# A nanobody against the NAC-A/B domain of Thermoplasma acidophilum

A helical methionine, surrounded in the starting model by the binder's leucine and tryptophan side chains, was the most distinctive residue of this site. It belongs to the NAC-A/B domain of the nascent polypeptide-associated complex protein from Thermoplasma acidophilum, where a methionine-rich helix lies beside a sheet.

Target sequence: RMNSREMRRLMAQMGIKSTEMDDVTKVIFKGKTKDYVIDNAQVTMIEAQGVKTFQVVGTMREVPKEPEE

Starting nanobody (VHH): QVQLVESGGSLVQPGGSLRLSCAASGRTGFIILMGWFRQAPGKEREFVAAIVWISGSINYADSAKGRFTLSRDNTKNTVYLQMNSLKPDDTAVYYCAALLNDVGGGKIYLEDYWGQGTQVTVSS

Here is the predicted structure of the unmutated complex.
Amino acid sequence: RMNSREMRRLMAQMGIKSTEMDDVTKVIFKGKTKDYVIDNAQVTMIEAQGVKTFQVVGTMREVPKEPEE
Amino acid sequence: QVQLVESGGSLVQPGGSLRLSCAASGRTGFIILMGWFRQAPGKEREFVAAIVWISGSINYADSAKGRFTLSRDNTKNTVYLQMNSLKPDDTAVYYCAALLNDVGGGKIYLEDYWGQGTQVTVSS
């Protein structure tokens, strides 16, 4: 599905773009008490005026916090 | 699905003020930007103002600068357009628009949503 012409123009004007990060296969969120792992993650980076945000889609599992340095 | 509902359009005299509001409702997603476009009879729909949701950065069309102020309420997924010093040239249907980061069929994509519009008429 394509964005409307008006919206595409605004996106270009504001530097909004989406990049699929195909080389990412796993995402690990390292929390204070637990870690969260998404295997086979689909990751998309959204940039807007130099700010990067990431959307991650996949099945998440909690894992015990591993010892760290 | 996301629905955008505009309100606040009215008939006003030149020099008057109006405040438009637009609330986004429906399934959750990440709003990337939200704002306003307008369309006068016989013209293409044109950009008025928009806010990038995560940063709060606001962009105005030249015709709106200094007279219109865009603001938001994050808790309600709502934007407001305060329009001051209105001129007959501001007469148009004002459309709320939003760009969302949607998930469907295990894929992520950007999709825009539009309201049905609210009429603003500036006339003596």
């Amino acid at each position: 599905r394509m964005n409307s012409r008006e919206m595409r123009r605004l996106m270009a004007q504001m530097g909004i773009k989406s990049t699929e990060m195909d080389d990412v296969t796993k995402v690990i969120f390292k929390g204070k008490t637990k870690d969260y792992v998404i295997d086979n993650a689909q990751v998309t980076m959204i940039e807007a005026q130099g700010v990067k945000t990431f959307q991650v889609v996949g099945t998440m599992r909690e894992v015990p916090k591993e010892p760290e340095e | 699905q996301v629905q955008l509902v505009e309100s606040g359009g009215s008939l006003v005299q030149p020099g008057g003020s109006l405040r438009l509001s637009c609330a986004a409702s429906g399934r959750t997603g990440f709003i990337i930007l939200m704002g306003w476009f307008r369309q006068a009879p016989g013209k293409e729909r044109e950009f008025v103002a928009a806010i990038v949701w995560i940063s709060g950065s606001i962009n105005y069309a030249d015709s709106a600068k200094g007279r219109f102020t865009l603001s938001r309420d994050n808790t309600k997924n709502t934007v407001y357009l305060q329009m001051n010093s209105l001129k007959p040239d501001d007469t148009a249907v004002y459309y709320c628009a939003a760009l969302l980061n949607d998930v469907g069929g295990g894929k992520i994509y950007l999709e825009d949503y539009w309201g049905q519009g609210t009429q603003v008429t500036v006339s003596s």

All structures and binding effects here came from computation, with no measurement behind them. Numbering is sequential along each chain, not an antibody scheme. Changed residues are always the binder's, and the partners they touched are the target's.

## Ser55 to Pro, Gly106 to Trp

Ser55 in CDR2 had no stable partner, and Gly106 in CDR3 grazed Gln42 and Val57. This variant was predicted to bind more tightly than the starting design and was carried forward. Pro55 met Gln49 and Val51, while Trp106 covered Val57 and Gly58. Either may have helped by burying more surface.

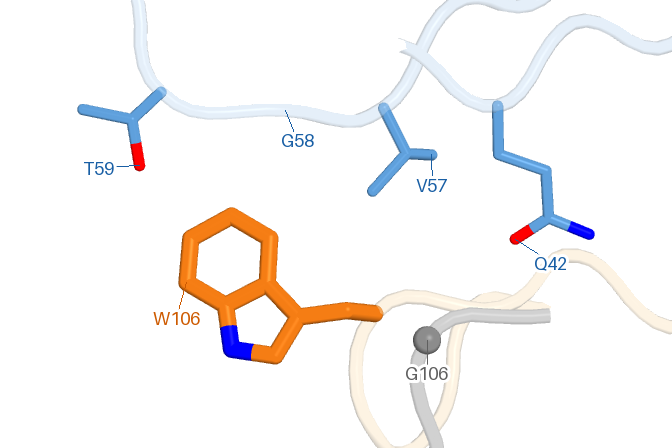
Gly106 to Trp, with the old residue in gray, the new in orange and target Gln42, Val57, Gly58 and Thr59 in blue. Here and below, any dashes link polar atoms that lie close in one sampled model; only those that persist from model to model count as bonds in the text.

## Val52 to Ile, Leu99 to Ala

Val52 in CDR2 rested on Met14 and Ile16, and Leu99 in CDR3 on Met7 and Met11. The model said the pair strengthened the interface, and both were kept. Ile52 additionally reached Gln49, Ala99 retained only Met7, and binder Leu110 gained a backbone hydrogen bond with Met2. Less bulk at 99 may have let the helix settle.

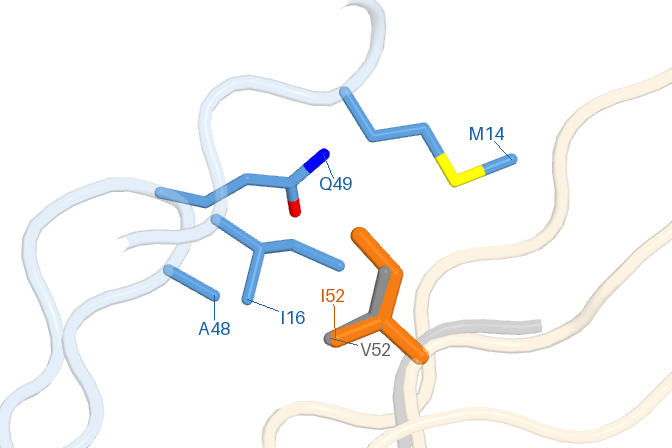
Val52 to Ile beside target Met14, Ile16, Ala48 and Gln49.

## Ser57 to Thr, Asn101 to Leu

Ser57 in CDR2 hydrogen-bonded to Gln49, while Asn101 in CDR3 skimmed the sheet. Our model suggested that these changes did not affect recognition, and they were set aside. Thr57 leaned on Gln49, and Leu101 on Thr44 and Ile46. New packing may have merely offset lost contacts.

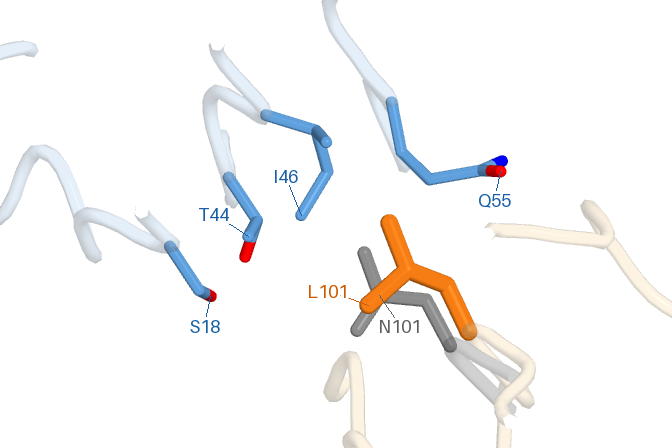
Asn101 to Leu beside target Ser18, Thr44, Ile46 and Gln55.

## Asn59 to Ile, Tyr109 to Phe

Asn59 in CDR2 lay against Met14, and Tyr109 in CDR3 brushed Arg1. Predicted binding was much like that of the best design so far, which stayed in place. Both replacements kept the same partners, suggesting that the original polar groups contributed little.

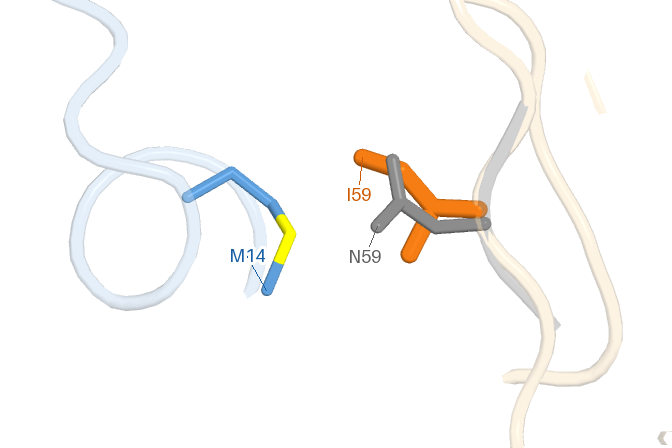
Asn59 to Ile beside target Met14.

## Pro55 to Thr, Ser57 to Thr, Ala99 to Leu, Trp106 to Gly

The outgoing residues contacted Val51, Gln49, Met7 and Gly58, respectively. Computed binding deteriorated, and the variant was dropped. Leu99 regained Met11, but the hydrogen bond to Gln49 disappeared and Gly106 hardly reached the target. Losing the tryptophan ring was one plausible cause.

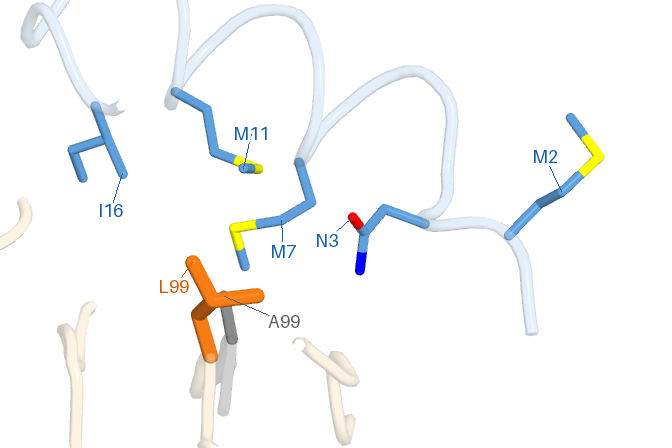
Ala99 to Leu beside target Met2, Asn3, Met7, Met11 and Ile16.

## Ile32 to Arg, Ala50 to Gly

Ile32 in CDR1 sat against Ile16 and Ile46, while Ala50 in CDR2 lightly touched Leu10 and Met14. Predicted affinity came out far behind the best design so far, and the pair was discarded. The binder could not be placed reliably, leaving no contacts to interpret. Burying a charge among isoleucines was a likely problem, though the glycine may have contributed.

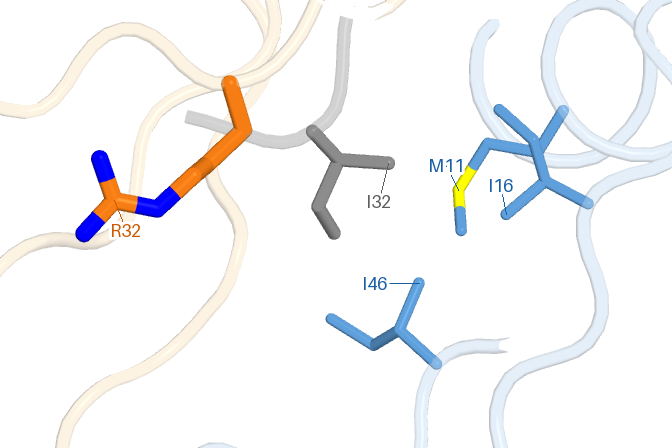
Ile32 to Arg with target Met11, Ile16 and Ile46.

## Ser57 to Thr, Asn101 to Leu, Gly104 to Arg, Leu110 to Glu

Ser57 bonded to Gln49, and Asn101 skimmed the sheet. Further along CDR3, Gly104 had no lasting partner, while Leu110 touched Met2 and Met11. This variant was predicted to bind more tightly than the best design so far, and all four changes were adopted.

Glu110 formed a salt bridge with Arg8 and a hydrogen bond to Ser18, linking helix and sheet. Thr57 and Leu101 packed as they had when tried as a neutral pair. Since Arg104 found no partner, the glutamate was the likeliest contributor, although it was never isolated.

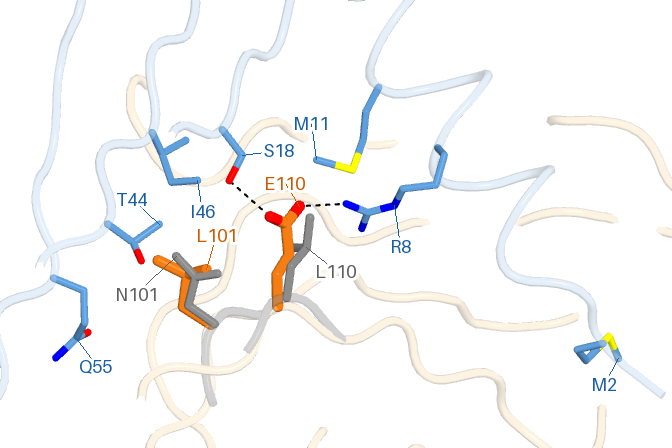
Leu110 to Glu and Asn101 to Leu among target Met2, Arg8, Met11, Ser18, Thr44, Ile46 and Gln55.

## Leu100 to Met, Ile108 to Thr

In CDR3, Leu100 made no regular contact, whereas Ile108 spanned Gln42, Val43, Thr44, Gln55 and Val57. The model said the interface stayed about as strong, and neither change was kept. Met100 remained unengaged. Thr108 held Thr44 and Gln55 and hydrogen-bonded to Gln42, perhaps compensating for its smaller footprint.

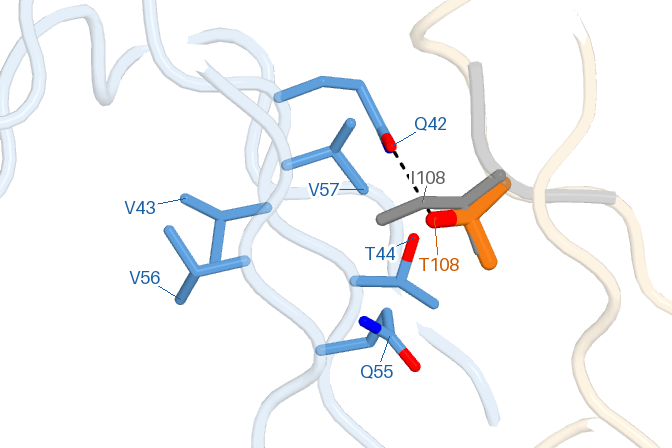
Ile108 to Thr over target Gln42, Val43, Thr44, Gln55, Val56 and Val57.

## Ile54 to Arg, Thr57 to Val, Ile108 to Pro, Asp112 to Thr

In CDR2, Ile54 touched Thr53 and Thr57 touched Gln49. In CDR3, Ile108 covered the sheet, and Asp112 met Ser4 and Met7 while pairing with Arg8. Predicted binding deteriorated sharply, and the variant was dropped. Arg54 and Val57 kept their partners, but Pro108 largely left the sheet and Thr112 lacked the salt bridge. Either loss could have been costly.

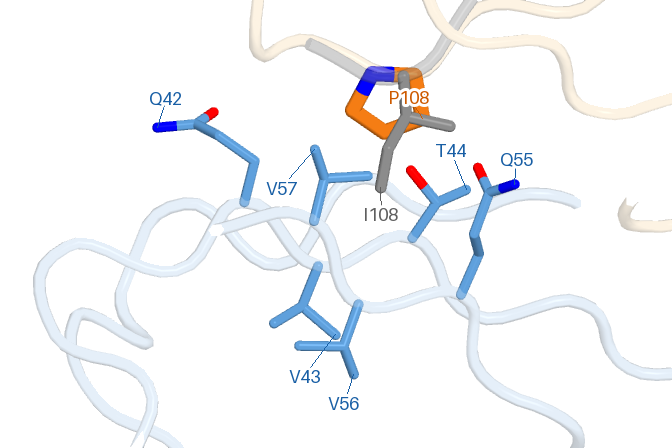
Ile108 to Pro over target Gln42, Val43, Thr44, Gln55, Val56 and Val57.

## Pro55 to Leu, Glu110 to Gln

Pro55 rested on Gln49 and Val51, and Glu110 engaged Arg8 and Ser18. Modelled affinity came out behind, so the best design so far stood. Leu55 added Ala48, and Gln110 kept both partners without the salt bridge. The missing charge, or the loss of proline's rigidity, probably outweighed the extra packing.

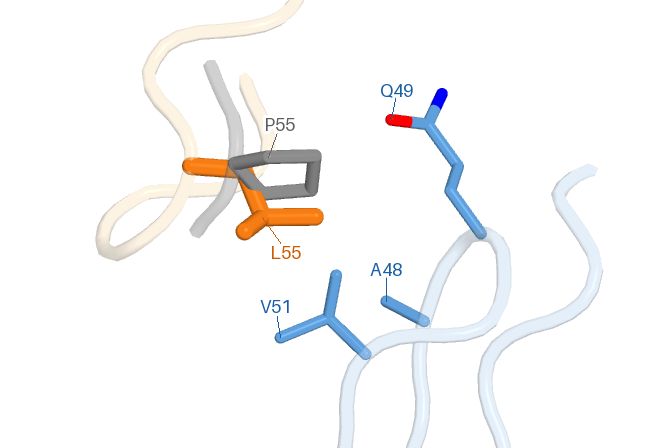
Pro55 to Leu beside target Ala48, Gln49 and Val51.

## Phe30 to Ile, Pro55 to Thr, Asp102 to Lys, Trp106 to Gly

Phe30 in CDR1 touched Ile46, Pro55 met Gln49 and Val51, and Trp106 covered Val57 and Gly58; Asp102 in CDR3 was unengaged. This variant was predicted to bind less tightly and was not kept. Ile30 and Gly106 made only glancing contact, Thr55 retained just Val51, and Lys102 found nothing. Reduced packing was the probable cost.

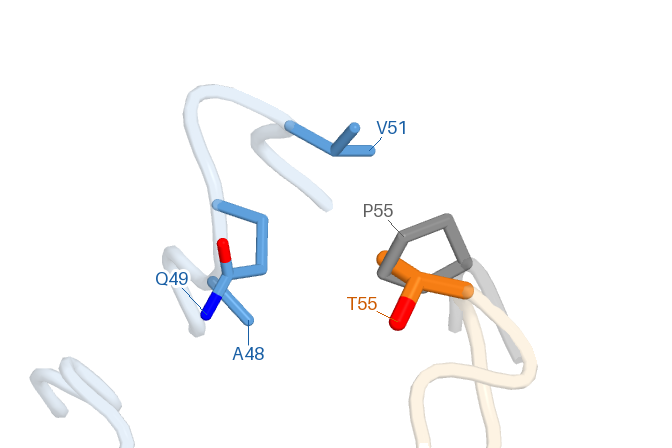
Pro55 to Thr beside target Ala48, Gln49 and Val51.

## Leu33 to Phe, Ile108 to Tyr

Leu33 in CDR1 nestled among Met7, Leu10, Met14 and Ile16, while Ile108 lay across the sheet. The model said the pair greatly weakened the interface, and it was discarded. No dependable bound structure emerged, so crowding by one or both rings remained a conjecture.

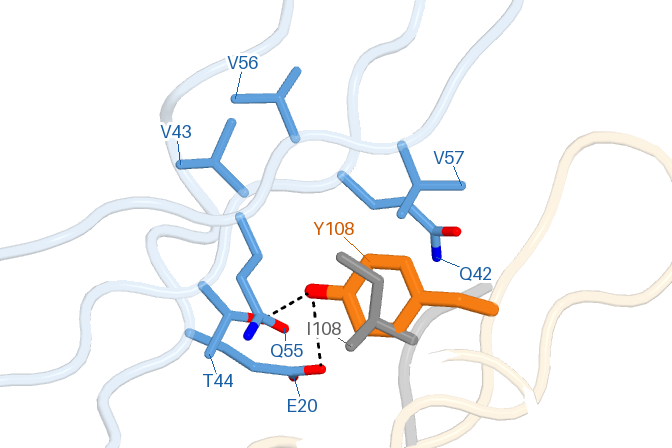
Ile108 to Tyr with target Glu20, Gln42, Thr44, Gln55 and Val57.

## Ala97 to Ile, Ala99 to Met

At the base of CDR3, Ala97 grazed Met7, and Ala99 touched Met7 and Met11. Our model suggested that these changes hindered recognition, so both alanines stayed. Ile97 reached Met2 and Met7, and Met99 kept its partners, but binder Leu33 lost Met7 and Met14. The added bulk may have propped the helix away.

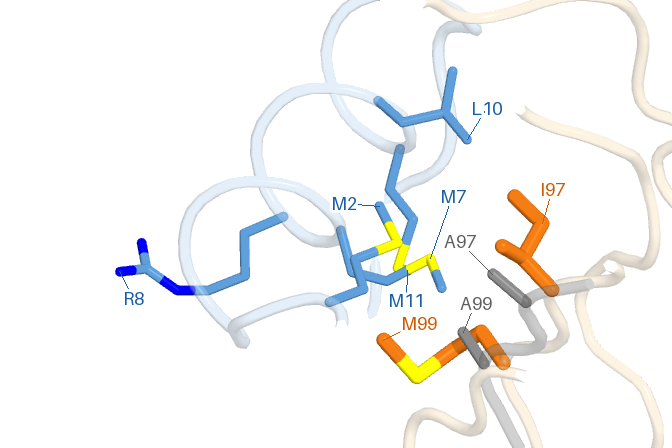
Ala99 to Met and Ala97 to Ile beside target Met2, Met7, Arg8, Leu10 and Met11.

## Leu101 to Arg, Ile108 to Met

Leu101 lay on Thr44 and Ile46, sharing the sheet with Ile108. The variant was predicted to bind far more loosely and was dropped. Yet Arg101 added a salt bridge with Glu20 and hydrogen bonds to Thr44 and Gln55, and Met108 kept every partner. The contacts did not explain the result; dehydrating a charge or ordering flexible side chains might.

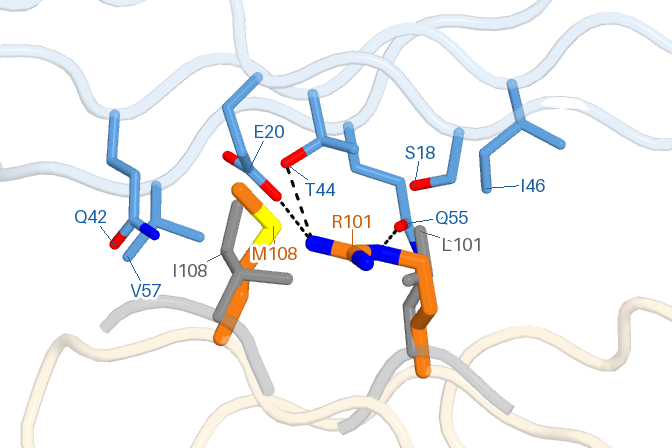
Ile108 to Met and Leu101 to Arg over target Ser18, Glu20, Gln42, Thr44, Ile46, Gln55 and Val57.

## Ile54 to Phe, Leu101 to Val

Ile54 contacted Thr53, and Leu101 contacted Thr44 and Ile46. Computed binding deteriorated, and neither change was retained. Phe54 added Val51, but Val101 traded both partners for Gln55, perhaps being too short to reach them.

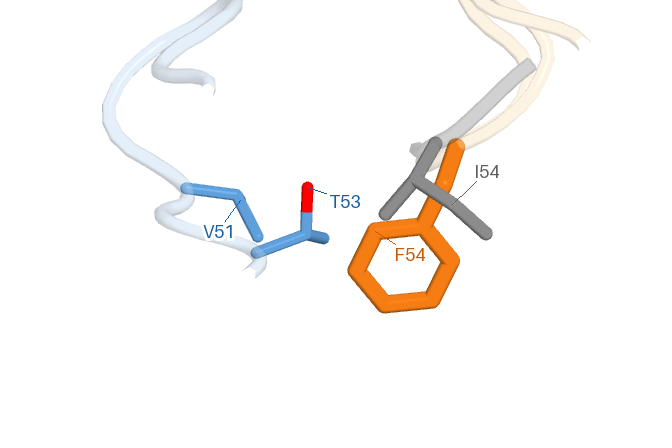
Ile54 to Phe beside target Val51 and Thr53.

## Phe30 to Thr, Thr57 to His

Phe30 leaned on Ile46, and Thr57 on Gln49. Predicted affinity came out about even with the best design so far, which was left unchanged. His57 still met Gln49, and Thr30 hydrogen-bonded to Gln55, possibly making up for the lost ring.

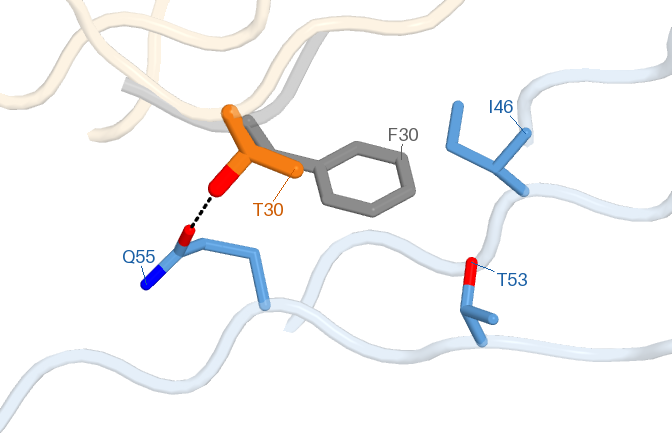
Phe30 to Thr beside target Ile46, Thr53 and Gln55.

## Pro55 to Thr, Glu110 to Gln

Pro55 touched Gln49 and Val51, while Glu110 bridged Arg8 and Ser18. This variant was expected to bind less tightly and was set aside. Thr55 kept both partners, whereas Gln110 held only Ser18. That again pointed to the charge, though proline was again removed alongside it.

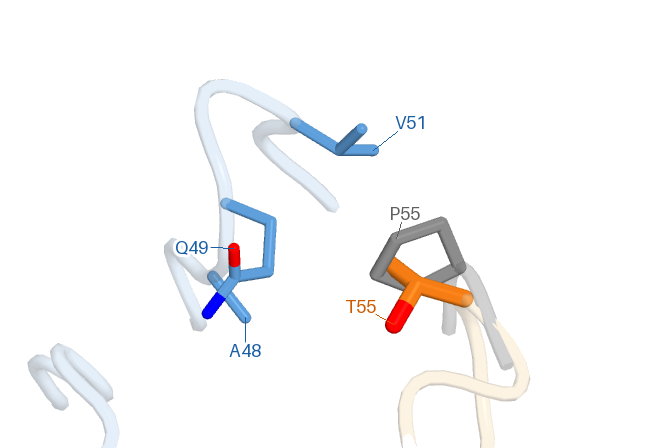
Pro55 to Thr near target Ala48, Gln49 and Val51.

## Leu101 to Pro, Glu110 to Leu

Leu101 covered Thr44 and Ile46, and Glu110 bonded with Arg8 and Ser18. The model said these changes weakened the interface, and they were dropped. Pro101 reached only Gln55, and Leu110 merely rested against Ser18. Lost sheet packing and lost polar bonds could each have contributed.

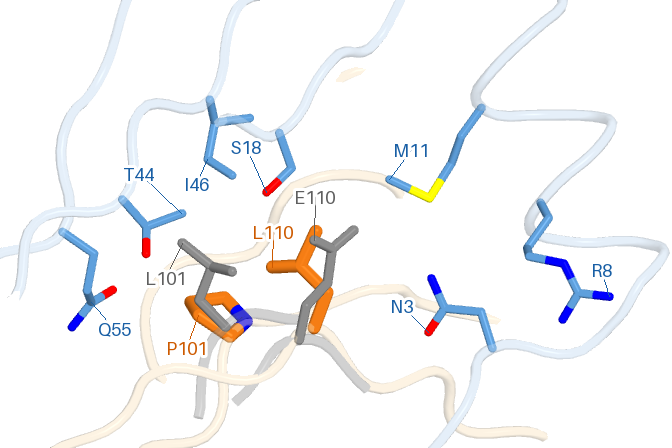
Glu110 to Leu and Leu101 to Pro among target Asn3, Arg8, Met11, Ser18, Thr44, Ile46 and Gln55.

## The final design and what the predictions favored

The overall best design carried Val52 to Ile, Ser55 to Pro, Ser57 to Thr, Leu99 to Ala, Asn101 to Leu, Gly104 to Arg, Gly106 to Trp and Leu110 to Glu. It was predicted to bind far better than the start, with moderate confidence in the modelled interface.

Final sequence: QVQLVESGGSLVQPGGSLRLSCAASGRTGFIILMGWFRQAPGKEREFVAAIIWIPGTINYADSAKGRFTLSRDNTKNTVYLQMNSLKPDDTAVYYCAAALLDVRGWKIYEEDYWGQGTQVTVSS

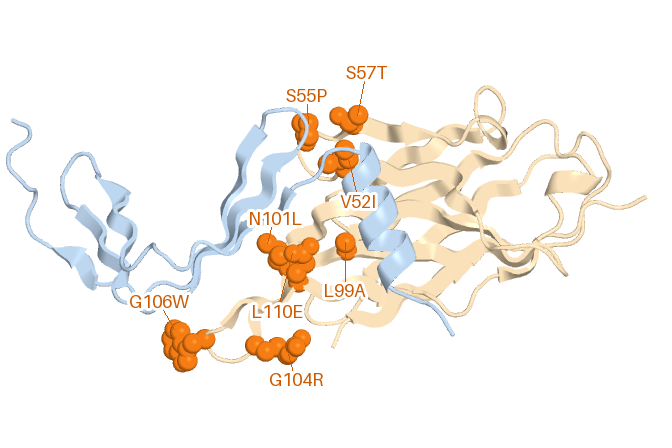
The final complex, with the target pale blue, the binder pale orange and the changed side chains as orange spheres.

Because changes always came in groups, preferences at single positions were inferences. Against the target's methionine-rich helix and Ile16, the predictions favored aliphatic binder residues at 32, 33 and 52, with small alanines at 97 and 99. Over the sheet they favored leucine at binder position 101, tryptophan at 106 and a beta-branched isoleucine or threonine at 108. They also favored binder Pro55 beside target Gln49 and Val51, and acidic binder residues at 110 and 112 facing target Arg8.

Binder positions 30, 57, 59, 100 and 109 appeared to tolerate some variety. The predictions went against variants that put arginine at 32 or 101, aromatic rings at 33 and 108, extra bulk at 97 and 99, or proline at 101 or 108, and against those that gave up Pro55, Trp106 or either salt bridge to target Arg8.